Q: The target is tRNA1(Val) (adenine(37)-N6)-methyltransferase from Pasteurellaceae: MSGFQFKQFNVQHDHCAMKVGTDSILLGAWVALAQVRSVLDMGCGSGLLALMAAQRLSQHYASEQDKNYRISAIEIDPAAAQQAQQNVRRSKWADKIQVVQQDLTAFAADTNARFDLIVANPPYFAAGVACRDLTRQTARYATPENSHLHWLQLAQKMLNPNGRIAFVLPFEAAEQLLQQLEHTALCCTKRTEVITKQGKPPQRLLVEFRLAKSAVRPLTVNEQITIYQRDNRYHQDFIDLTKAFYLKF

The starting binder is a nanobody: QVQLVETGGGLVQPGGSLRLSCTASGFTIGKSGMNWVRQAPGKGLEWLSSIFPVFDFTLYADSVKGRFTISRDNAKNTLYLQMNSLQPDDTAVYFCAKTVVEGSQPLLAYWGQGTQVTVSS

Predicted structure:
Amino acid sequence: MSGFQFKQFNVQHDHCAMKVGTDSILLGAWVALAQVRSVLDMGCGSGLLALMAAQRLSQHYASEQDKNYRISAIEIDPAAAQQAQQNVRRSKWADKIQVVQQDLTAFAADTNARFDLIVANPPYFAAGVACRDLTRQTARYATPENSHLHWLQLAQKMLNPNGRIAFVLPFEAAEQLLQQLEHTALCCTKRTEVITKQGKPPQRLLVEFRLAKSAVRPLTVNEQITIYQRDNRYHQDFIDLTKAFYLKF
Amino acid sequence: QVQLVETGGGLVQPGGSLRLSCTASGFTIGKSGMNWVRQAPGKGLEWLSSIFPVFDFTLYADSVKGRFTISRDNAKNTLYLQMNSLQPDDTAVYFCAKTVVEGSQPLLAYWGQGTQVTVSS
């Protein structure tokens, strides 16, 4: 049984197509929580993003009189959803996180729930690159129903008026999605380049979206995060971002 | 060639109603974000409402919420704005516009010529 131990929780992921990876940890640590009381983890896999959100929200509201928040974690794969449920049950936040095994399109069509924050590490299209790991082959081809745009449109439907949506995507896929915003009511409010090693081009984007409610062009905040220094030690950006989670920081 | 043509403006008394139409050519209205914007005399542009694909997702400015309704007929490639409870400060030229993306940000483009709405006694 394989998994990952964090400071406050453990994640088992041996029944998930996607193992615990840096992309989800970056996303979960990066998202803003101001005014967030309801969270949706779209395609939750092992439940990692939901658990990270629970840890951060519990601390965020620890000294408040109203400590209420709720997290919904949606996963279509039965084995992954069961593993997410187990990871949630073992955590301190089992009463705050509901895992639902369901197709995302069906969930969005059926639900009246709205969320202050929606997070996703959606499947990737890996054009021209054969995937050696069979557990990742389902991310190779997007269809209209399984595209990054479709996921964004589903999130849009379930978003509270002042809510935010946050995705982590490969750099090129994120740039392509940003060119498709004309099909949504959303604008990109924050765009953070993720540089794996100092001096190299970015390989990922962390992107935040909000509802566009103006005739004028919205302002996008642009940032960068570097994971490793040139000498392969962790860069301070990554340490500062993730120290609440990783044991060694 | 992308074109948008607004019709349906006119003179109306306070409390009255109008329905504006925006007929599109050169693209499929049902696959794009579509918007209504107005410009009152001597004022800047005011976004009013938008409609988008997937579930016909709609947004409204607070100034018109509950009074105006955006809709579309994909078979006719036409966008509508139903305006009820009109008041003198709704007097403006009304435009439809398509959402496009430039520099990774959405903006409004392919504006129609506009249609005048005048609300007075």

Where do they meet?

A: The site spans helical target residues from His150 to Lys157 and Glu175 to His183, strand residues including Cys187, Cys188 and Leu211, and loops at Thr184 to Ala185 and Ala212 to Thr220. Numbering is sequential along each chain, with no antibody scheme; here, residues numbered 150 or above are the target's and the rest are the binder's. All structures and binding effects described are computed, not measured. Each variant is built on and compared with the template, the best design so far.

Q: What does F55H do in CDR2?

A: Predicted binding is weaker. Phe55 rests against target Leu154 and Lys157, whose nonpolar parts may suit phenylalanine better than the more polar histidine. The variant cannot be placed reliably, so its contacts are unknown.

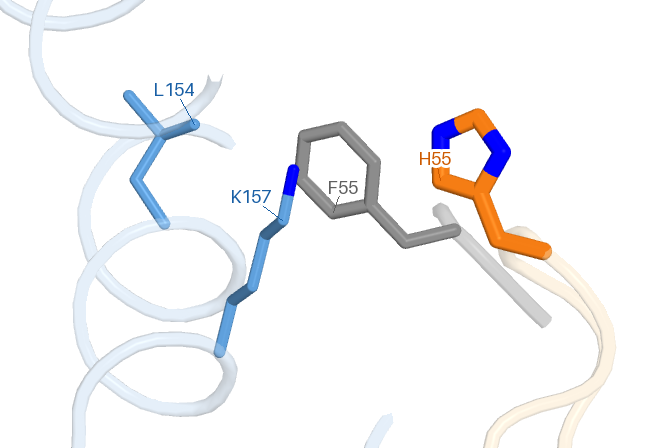
F55H beside target Leu154 and Lys157, with the old side chain gray, the new one orange and target residues blue. In every panel, a dashed line is a polar contact in that particular model; only those that persist from model to model count as bonds in the text.

Q: And V101I, in CDR3?

A: Predicted binding is about the same, so Val101 stays. Both side chains lie against target Gln179, Leu181 and Glu182, and the extra methyl group seems to add little.

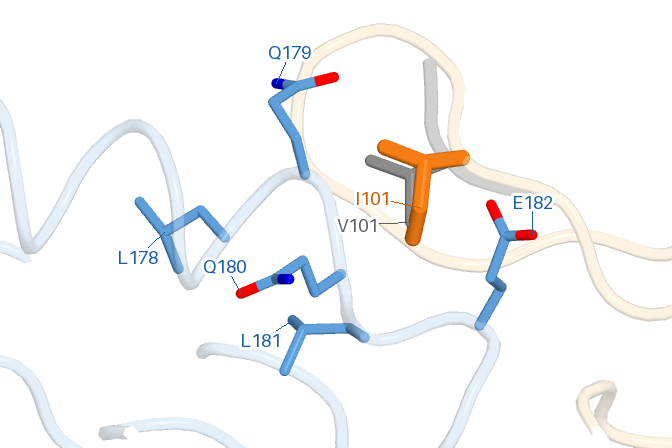
V101I with the target stretch from Leu178 to Glu182.

Q: How about V54F, in CDR2?

A: It is predicted to bind more tightly and becomes the template. Valine reaches only target Gln153, whereas phenylalanine also meets His150 and Leu154. Neighboring Phe55 gives up its own contact with Leu154, but the ring's broader coverage of this helix probably outweighs that loss.

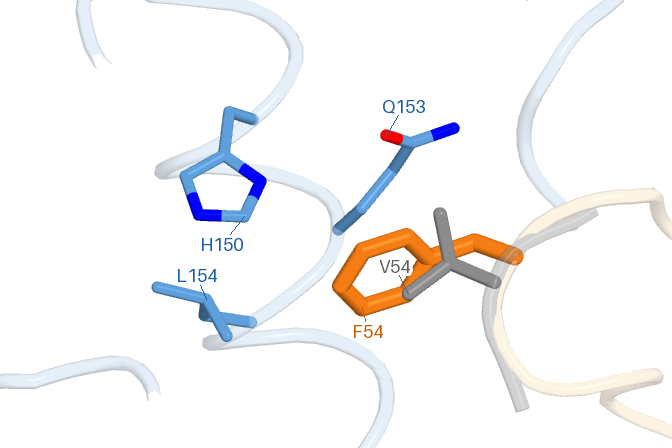
V54F beside target His150, Gln153 and Leu154.

Q: What happens with E102R/Q105Y in CDR3?

A: Predicted binding is much weaker, with no dependable pose. In the template, Gln105 hydrogen-bonds to target Thr220 and the Cys188 backbone, while Glu102 grazes Arg217. Tyrosine may be unable to reproduce those bonds, and arginine would bring a positive charge near another. Either could be responsible.

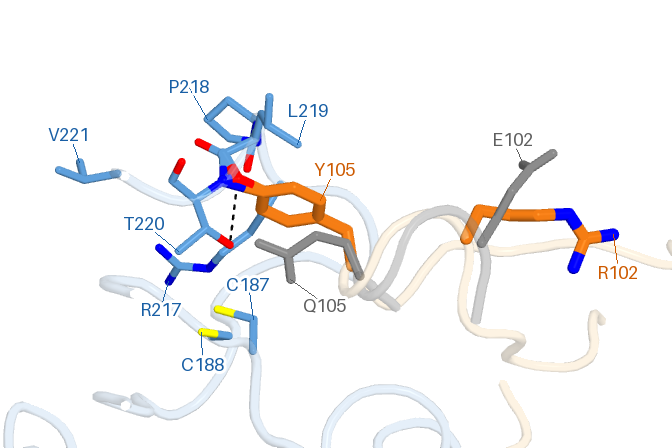
E102R/Q105Y near target Cys188, Arg217 and Thr220.

Q: K31D/F54P/S104F changes all three CDRs. How does it fare?

A: It is expected to be a much weaker binder. Asp31 keeps the backbone hydrogen bond to target His183, but Pro54 retains only Gln153, losing His150 and Leu154. Phe104 trades serine's hydrogen bond to Gln179 for contact with Arg191 and a backbone bond to Cys188. Framework Trp47 and Leu59 also lose packing, so the cost may be spread across the interface.

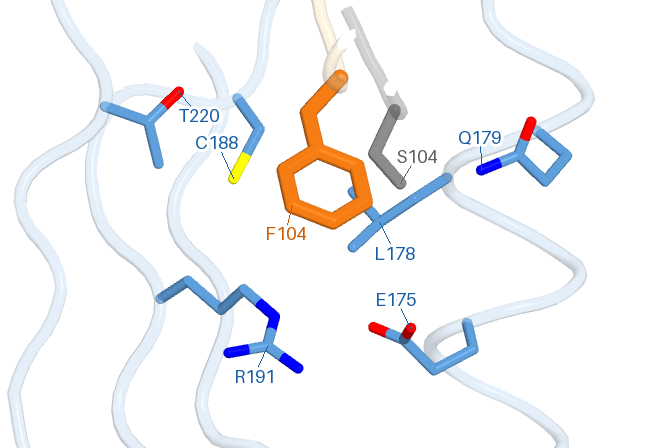
S104F amid target Leu178, Gln179, Cys188 and Arg191.

Q: What about I29F/T99S/L107V?

A: Predicted binding is stronger, and all three mutations enter the template. In CDR3, Val107 settles against target Arg217, which leucine only brushes, while Ser99 eases away from Glu182. Position 29 in CDR1 has no lasting target contact either way. Nearby, Val101 gains a backbone hydrogen bond to Glu182 and Gln105 gains packing against Cys188 and Pro218, though Ser104 loses its bond to Gln179. The smaller side chains may let CDR3 seat better, but no single mutation can be credited.

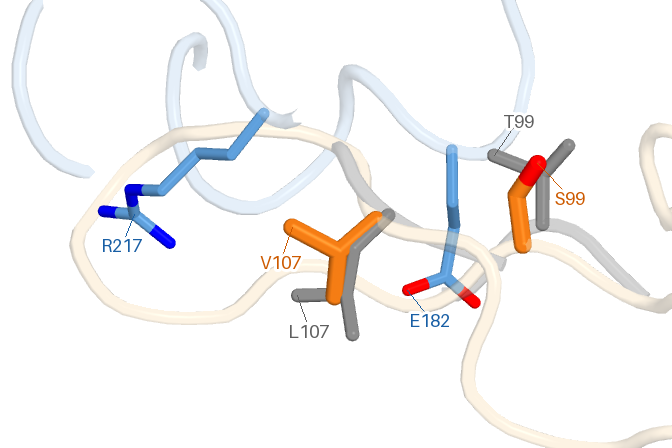
T99S and L107V with target Glu182 and Arg217.

Q: How does V101I/S104Q/Q105Y, all in CDR3, compare?

A: It is predicted to bind far more weakly, and its placement is uncertain. V101I alone is neutral on an earlier template, which points toward the other mutations. They put at risk Ser104's contact with target Leu178 and Gln105's hydrogen bonds to Cys188 and Thr220.

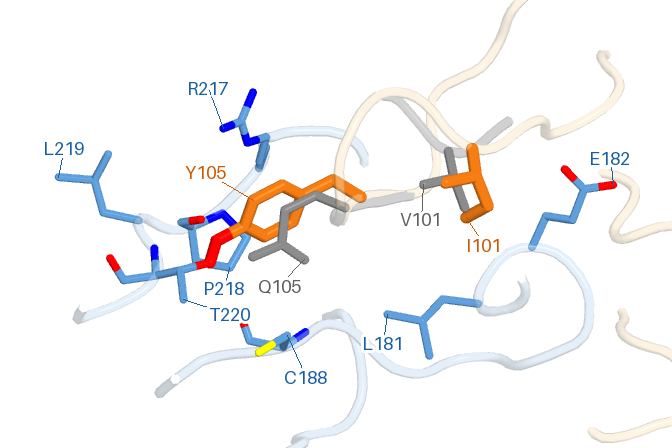
V101I and Q105Y near target Leu181, Glu182, Cys188 and Thr220.

Q: And K31H/F54S?

A: Predicted binding is far weaker. His31 preserves the backbone bond to target His183, while Ser54 touches Gln153 without reaching His150 or Leu154. Phe55 regains Leu154, apparently without making up the difference. Losing the ring at 54 is the likelier cause, although it is not isolated here.

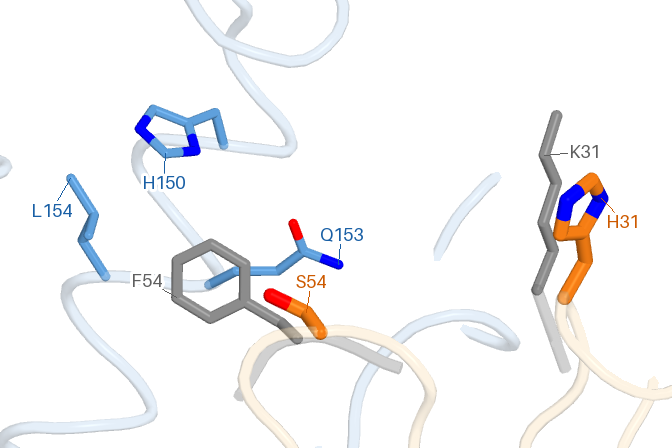
K31H/F54S, with target His150, Gln153 and Leu154.

Q: What comes of S104D/A109G in CDR3?

A: This variant is expected to be a stronger binder and becomes the template. Asp104 stays against target Leu178 and restores the hydrogen bond to Gln179, and Ser99 now sits against Glu182. Aspartate is a good hydrogen-bond acceptor, which may offset the like charge of nearby target Glu175. Position 109 has no steady target contact before or after, but glycine could help by letting the loop adjust.

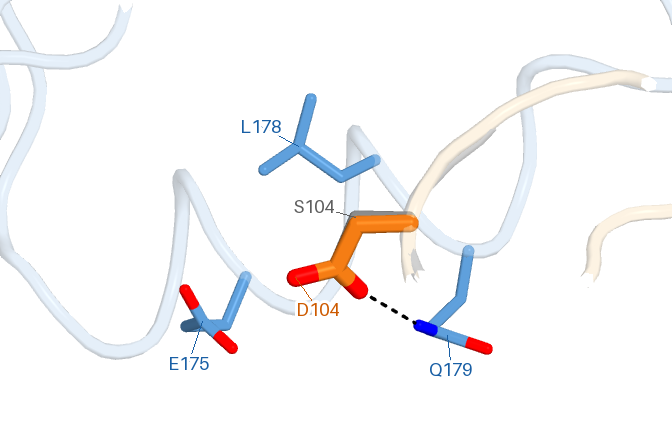
S104D beside target Glu175, Leu178 and Gln179.

Q: What is the effect of F57Y/Q105M?

A: The variant is predicted to bind much more weakly. In CDR2, Tyr57 keeps target Gln156, Lys157 and Ala185 but loses Leu211, and framework Trp47 and Leu59 shed contacts too. Met105 touches Cys187 but lacks the amide that bonds to Cys188 and Thr220. A new backbone bond from Asp104 to Cys188 does not appear to compensate.

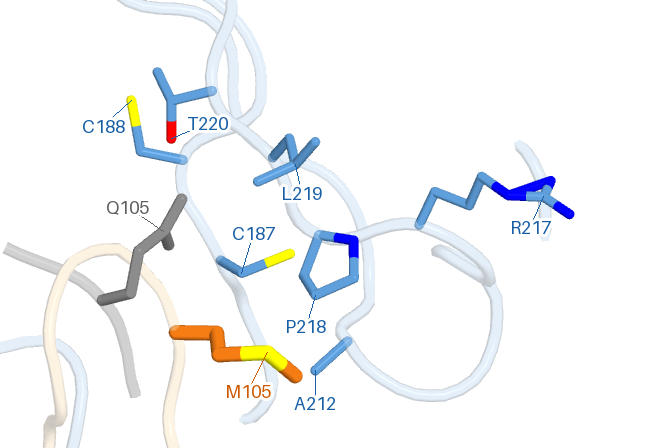
Q105M near target Cys187, Cys188, Pro218 and Thr220.

Q: And F57H by itself?

A: Predicted binding is much weaker, and no reliable pose emerges. Phe57 lies among target Gln156, Lys157, Ala185 and Leu211, bridging helix, loop and strand. A smaller, more polar ring probably fills that space poorly.

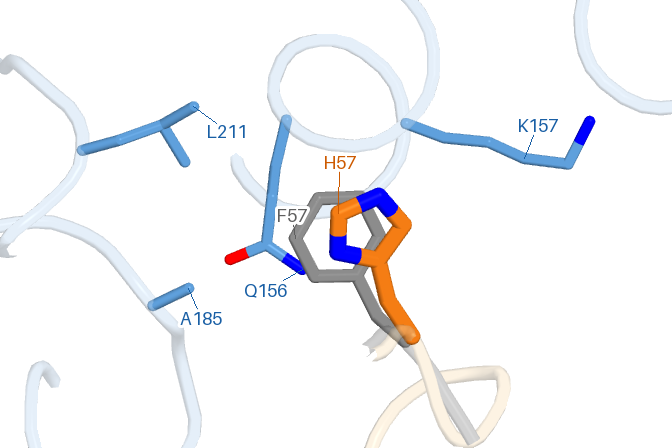
F57H laid onto the template's pose, with target Gln156, Lys157, Ala185 and Leu211.

Q: Back in CDR3, what does D104Y/Q105F/V107Q do?

A: It is expected to be a far weaker binder. It replaces the side chains that hydrogen-bond to target Gln179, Cys188 and Thr220, along with the valine against Arg217. Adjacent aromatic rings may fit badly here, but the structure is too uncertain to tell.

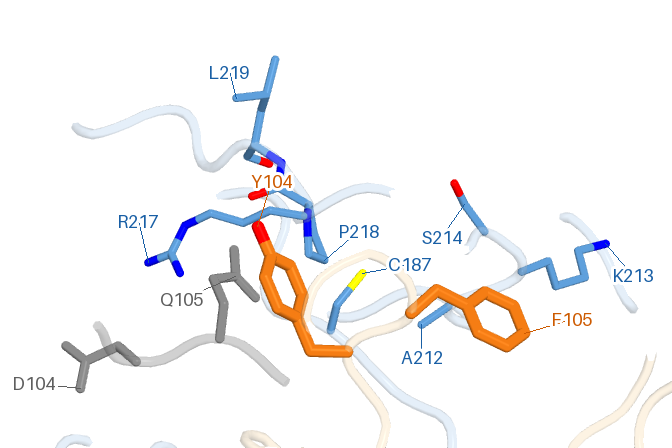
D104Y and Q105F laid onto the template's pose, near target Cys187, Arg217 and Pro218.

Q: How about F54L/F57N/E102Q?

A: Predicted binding is far weaker. Leu54 holds target Gln153 and Leu154 but misses His150, and Asn57 only skims Gln156 and Lys157. In this template Glu102 forms a salt bridge and a backbone hydrogen bond with Arg217; neutral Gln102 makes neither, and Gly103 loses its bond there too. Both reduced packing and the lost charge pair plausibly contribute.

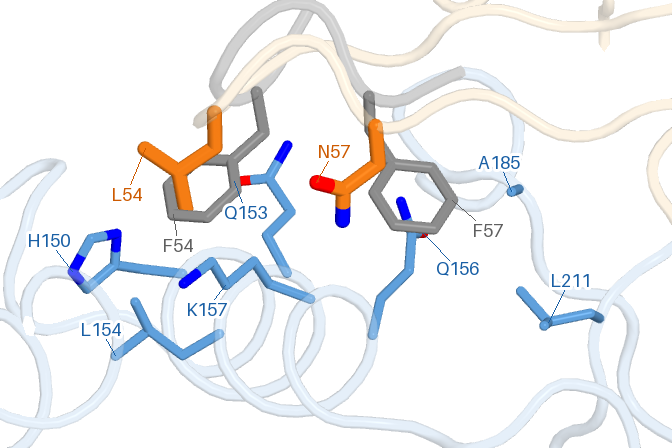
F54L and F57N with target His150, Leu154, Lys157 and Leu211.

Q: What happens with K31N/F52M?

A: It is predicted to bind much more weakly, with no trustworthy placement. Lys31 bonds to target His183 through the backbone, which asparagine could also do. Phe52 in CDR2 lies against Thr184 and Ala185, where flexible methionine may be a poor substitute for a flat ring, though the two effects cannot be separated.

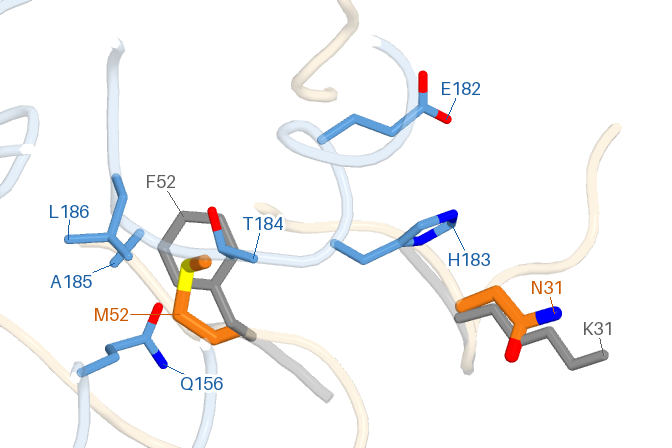
K31N/F52M laid onto the template's pose, near target His183, Thr184 and Ala185.

Q: And K31N/S99E/G103A?

A: Predicted binding is much weaker, and the binder shifts on the target. Asn31 keeps the His183 bond. Glu99 gains a salt bridge to target Arg217 but sits against negatively charged Glu182, while positions 102 and 103 lose their backbone bonds to Arg217. Glycine may allow a loop shape that alanine disfavors.

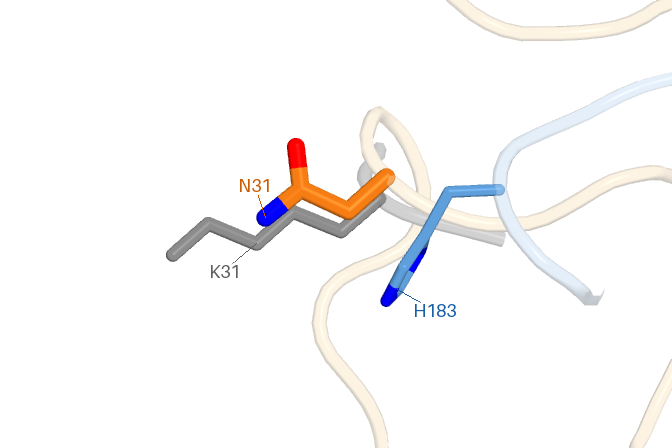
K31N beside target His183.

Q: What does S99K/D104S/P106M do in CDR3?

A: The variant is expected to be a much weaker binder. Lys99 only brushes target Glu182 and Ala212. Ser104 leaves Leu178 and Gln179 to bond with Thr220, and Met106 keeps Leu181 but swaps Cys187 for Glu182. Val101 also loses its hold on Glu182. This suggests a rearranged loop, perhaps from added bulk or the loss of proline's rigidity.

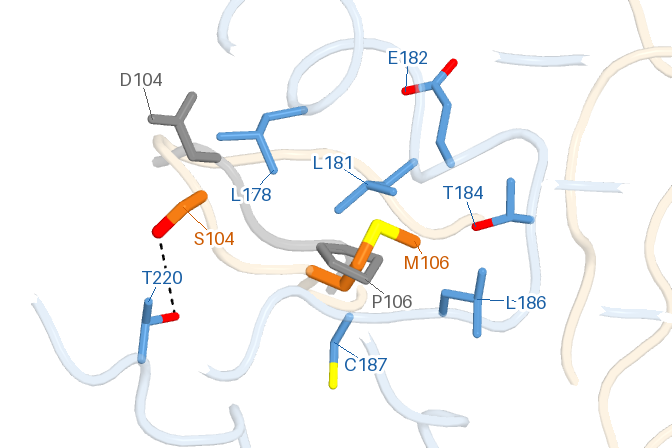
D104S and P106M among target Leu178, Leu181, Glu182, Cys187 and Thr220.

Q: How does F57V/E102T/Q105F fare?

A: Predicted binding is far weaker. In the template, Phe57 spans target Gln156, Lys157, Ala185 and Leu211, Glu102 pairs with Arg217, and Gln105 bonds to Cys188 and Thr220. Losing the ring, the charge or the amide could each matter, but the pose is too uncertain to show which contacts survive.

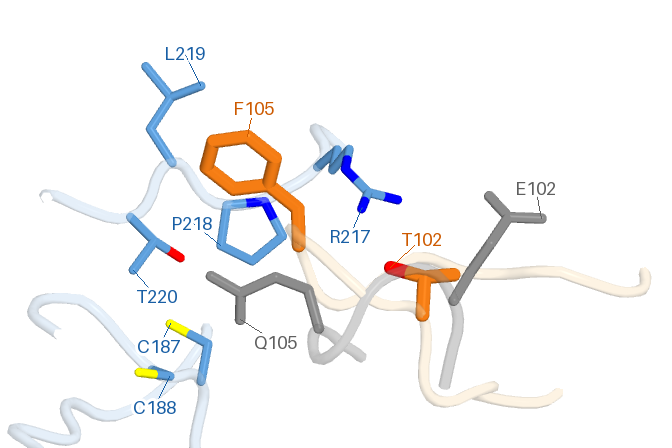
E102T and Q105F laid onto the template's pose, near target Cys188, Arg217 and Thr220.

Q: Which design is best overall?

A: The template carrying I29F/V54F/T99S/S104D/L107V/A109G, which is predicted to bind far more tightly than the start and has a confidently modelled interface. Its sequence is: QVQLVETGGGLVQPGGSLRLSCTASGFTFGKSGMNWVRQAPGKGLEWLSSIFPFFDFTLYADSVKGRFTISRDNAKNTLYLQMNSLQPDDTAVYFCAKSVVEGDQPVLGYWGQGTQVTVSS

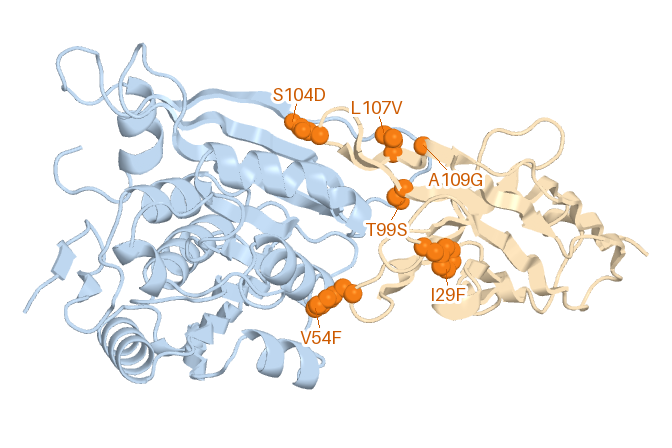
The final complex, with the target pale blue, the binder pale orange and the side chains that differ from the start as orange spheres.

Q: What does this target want from a binder?

A: In CDR2, the predictions favor phenylalanine at 52, 54, 55 and 57, covering the target's His150 to Lys157 helix and the surface around Ala185. Single mutations support this at 54, 55 and 57. Framework Trp47 and Leu59 extend the packing toward target Leu211 and Ala215, while CDR1 contributes backbone bonds at 31 and 33.

In CDR3, they favor a mix of polar and compact side chains: Gln105 bonding to target Cys188 and Thr220, Glu102 and Lys98 pairing with Arg217 and Glu182 respectively, and Asp104 bonding to Gln179. Val101, Pro106 and Val107 supply packing, with small residues at 99 and 103. This evidence comes mostly from combined mutations, so individual roles are less certain.

The predictions argue against smaller or more polar replacements for the CDR2 rings, long charged residues at 99, and aromatic or nonpolar replacements for Gln105. Every variant lacking that glutamine, each with other mutations too, is predicted to bind much more weakly.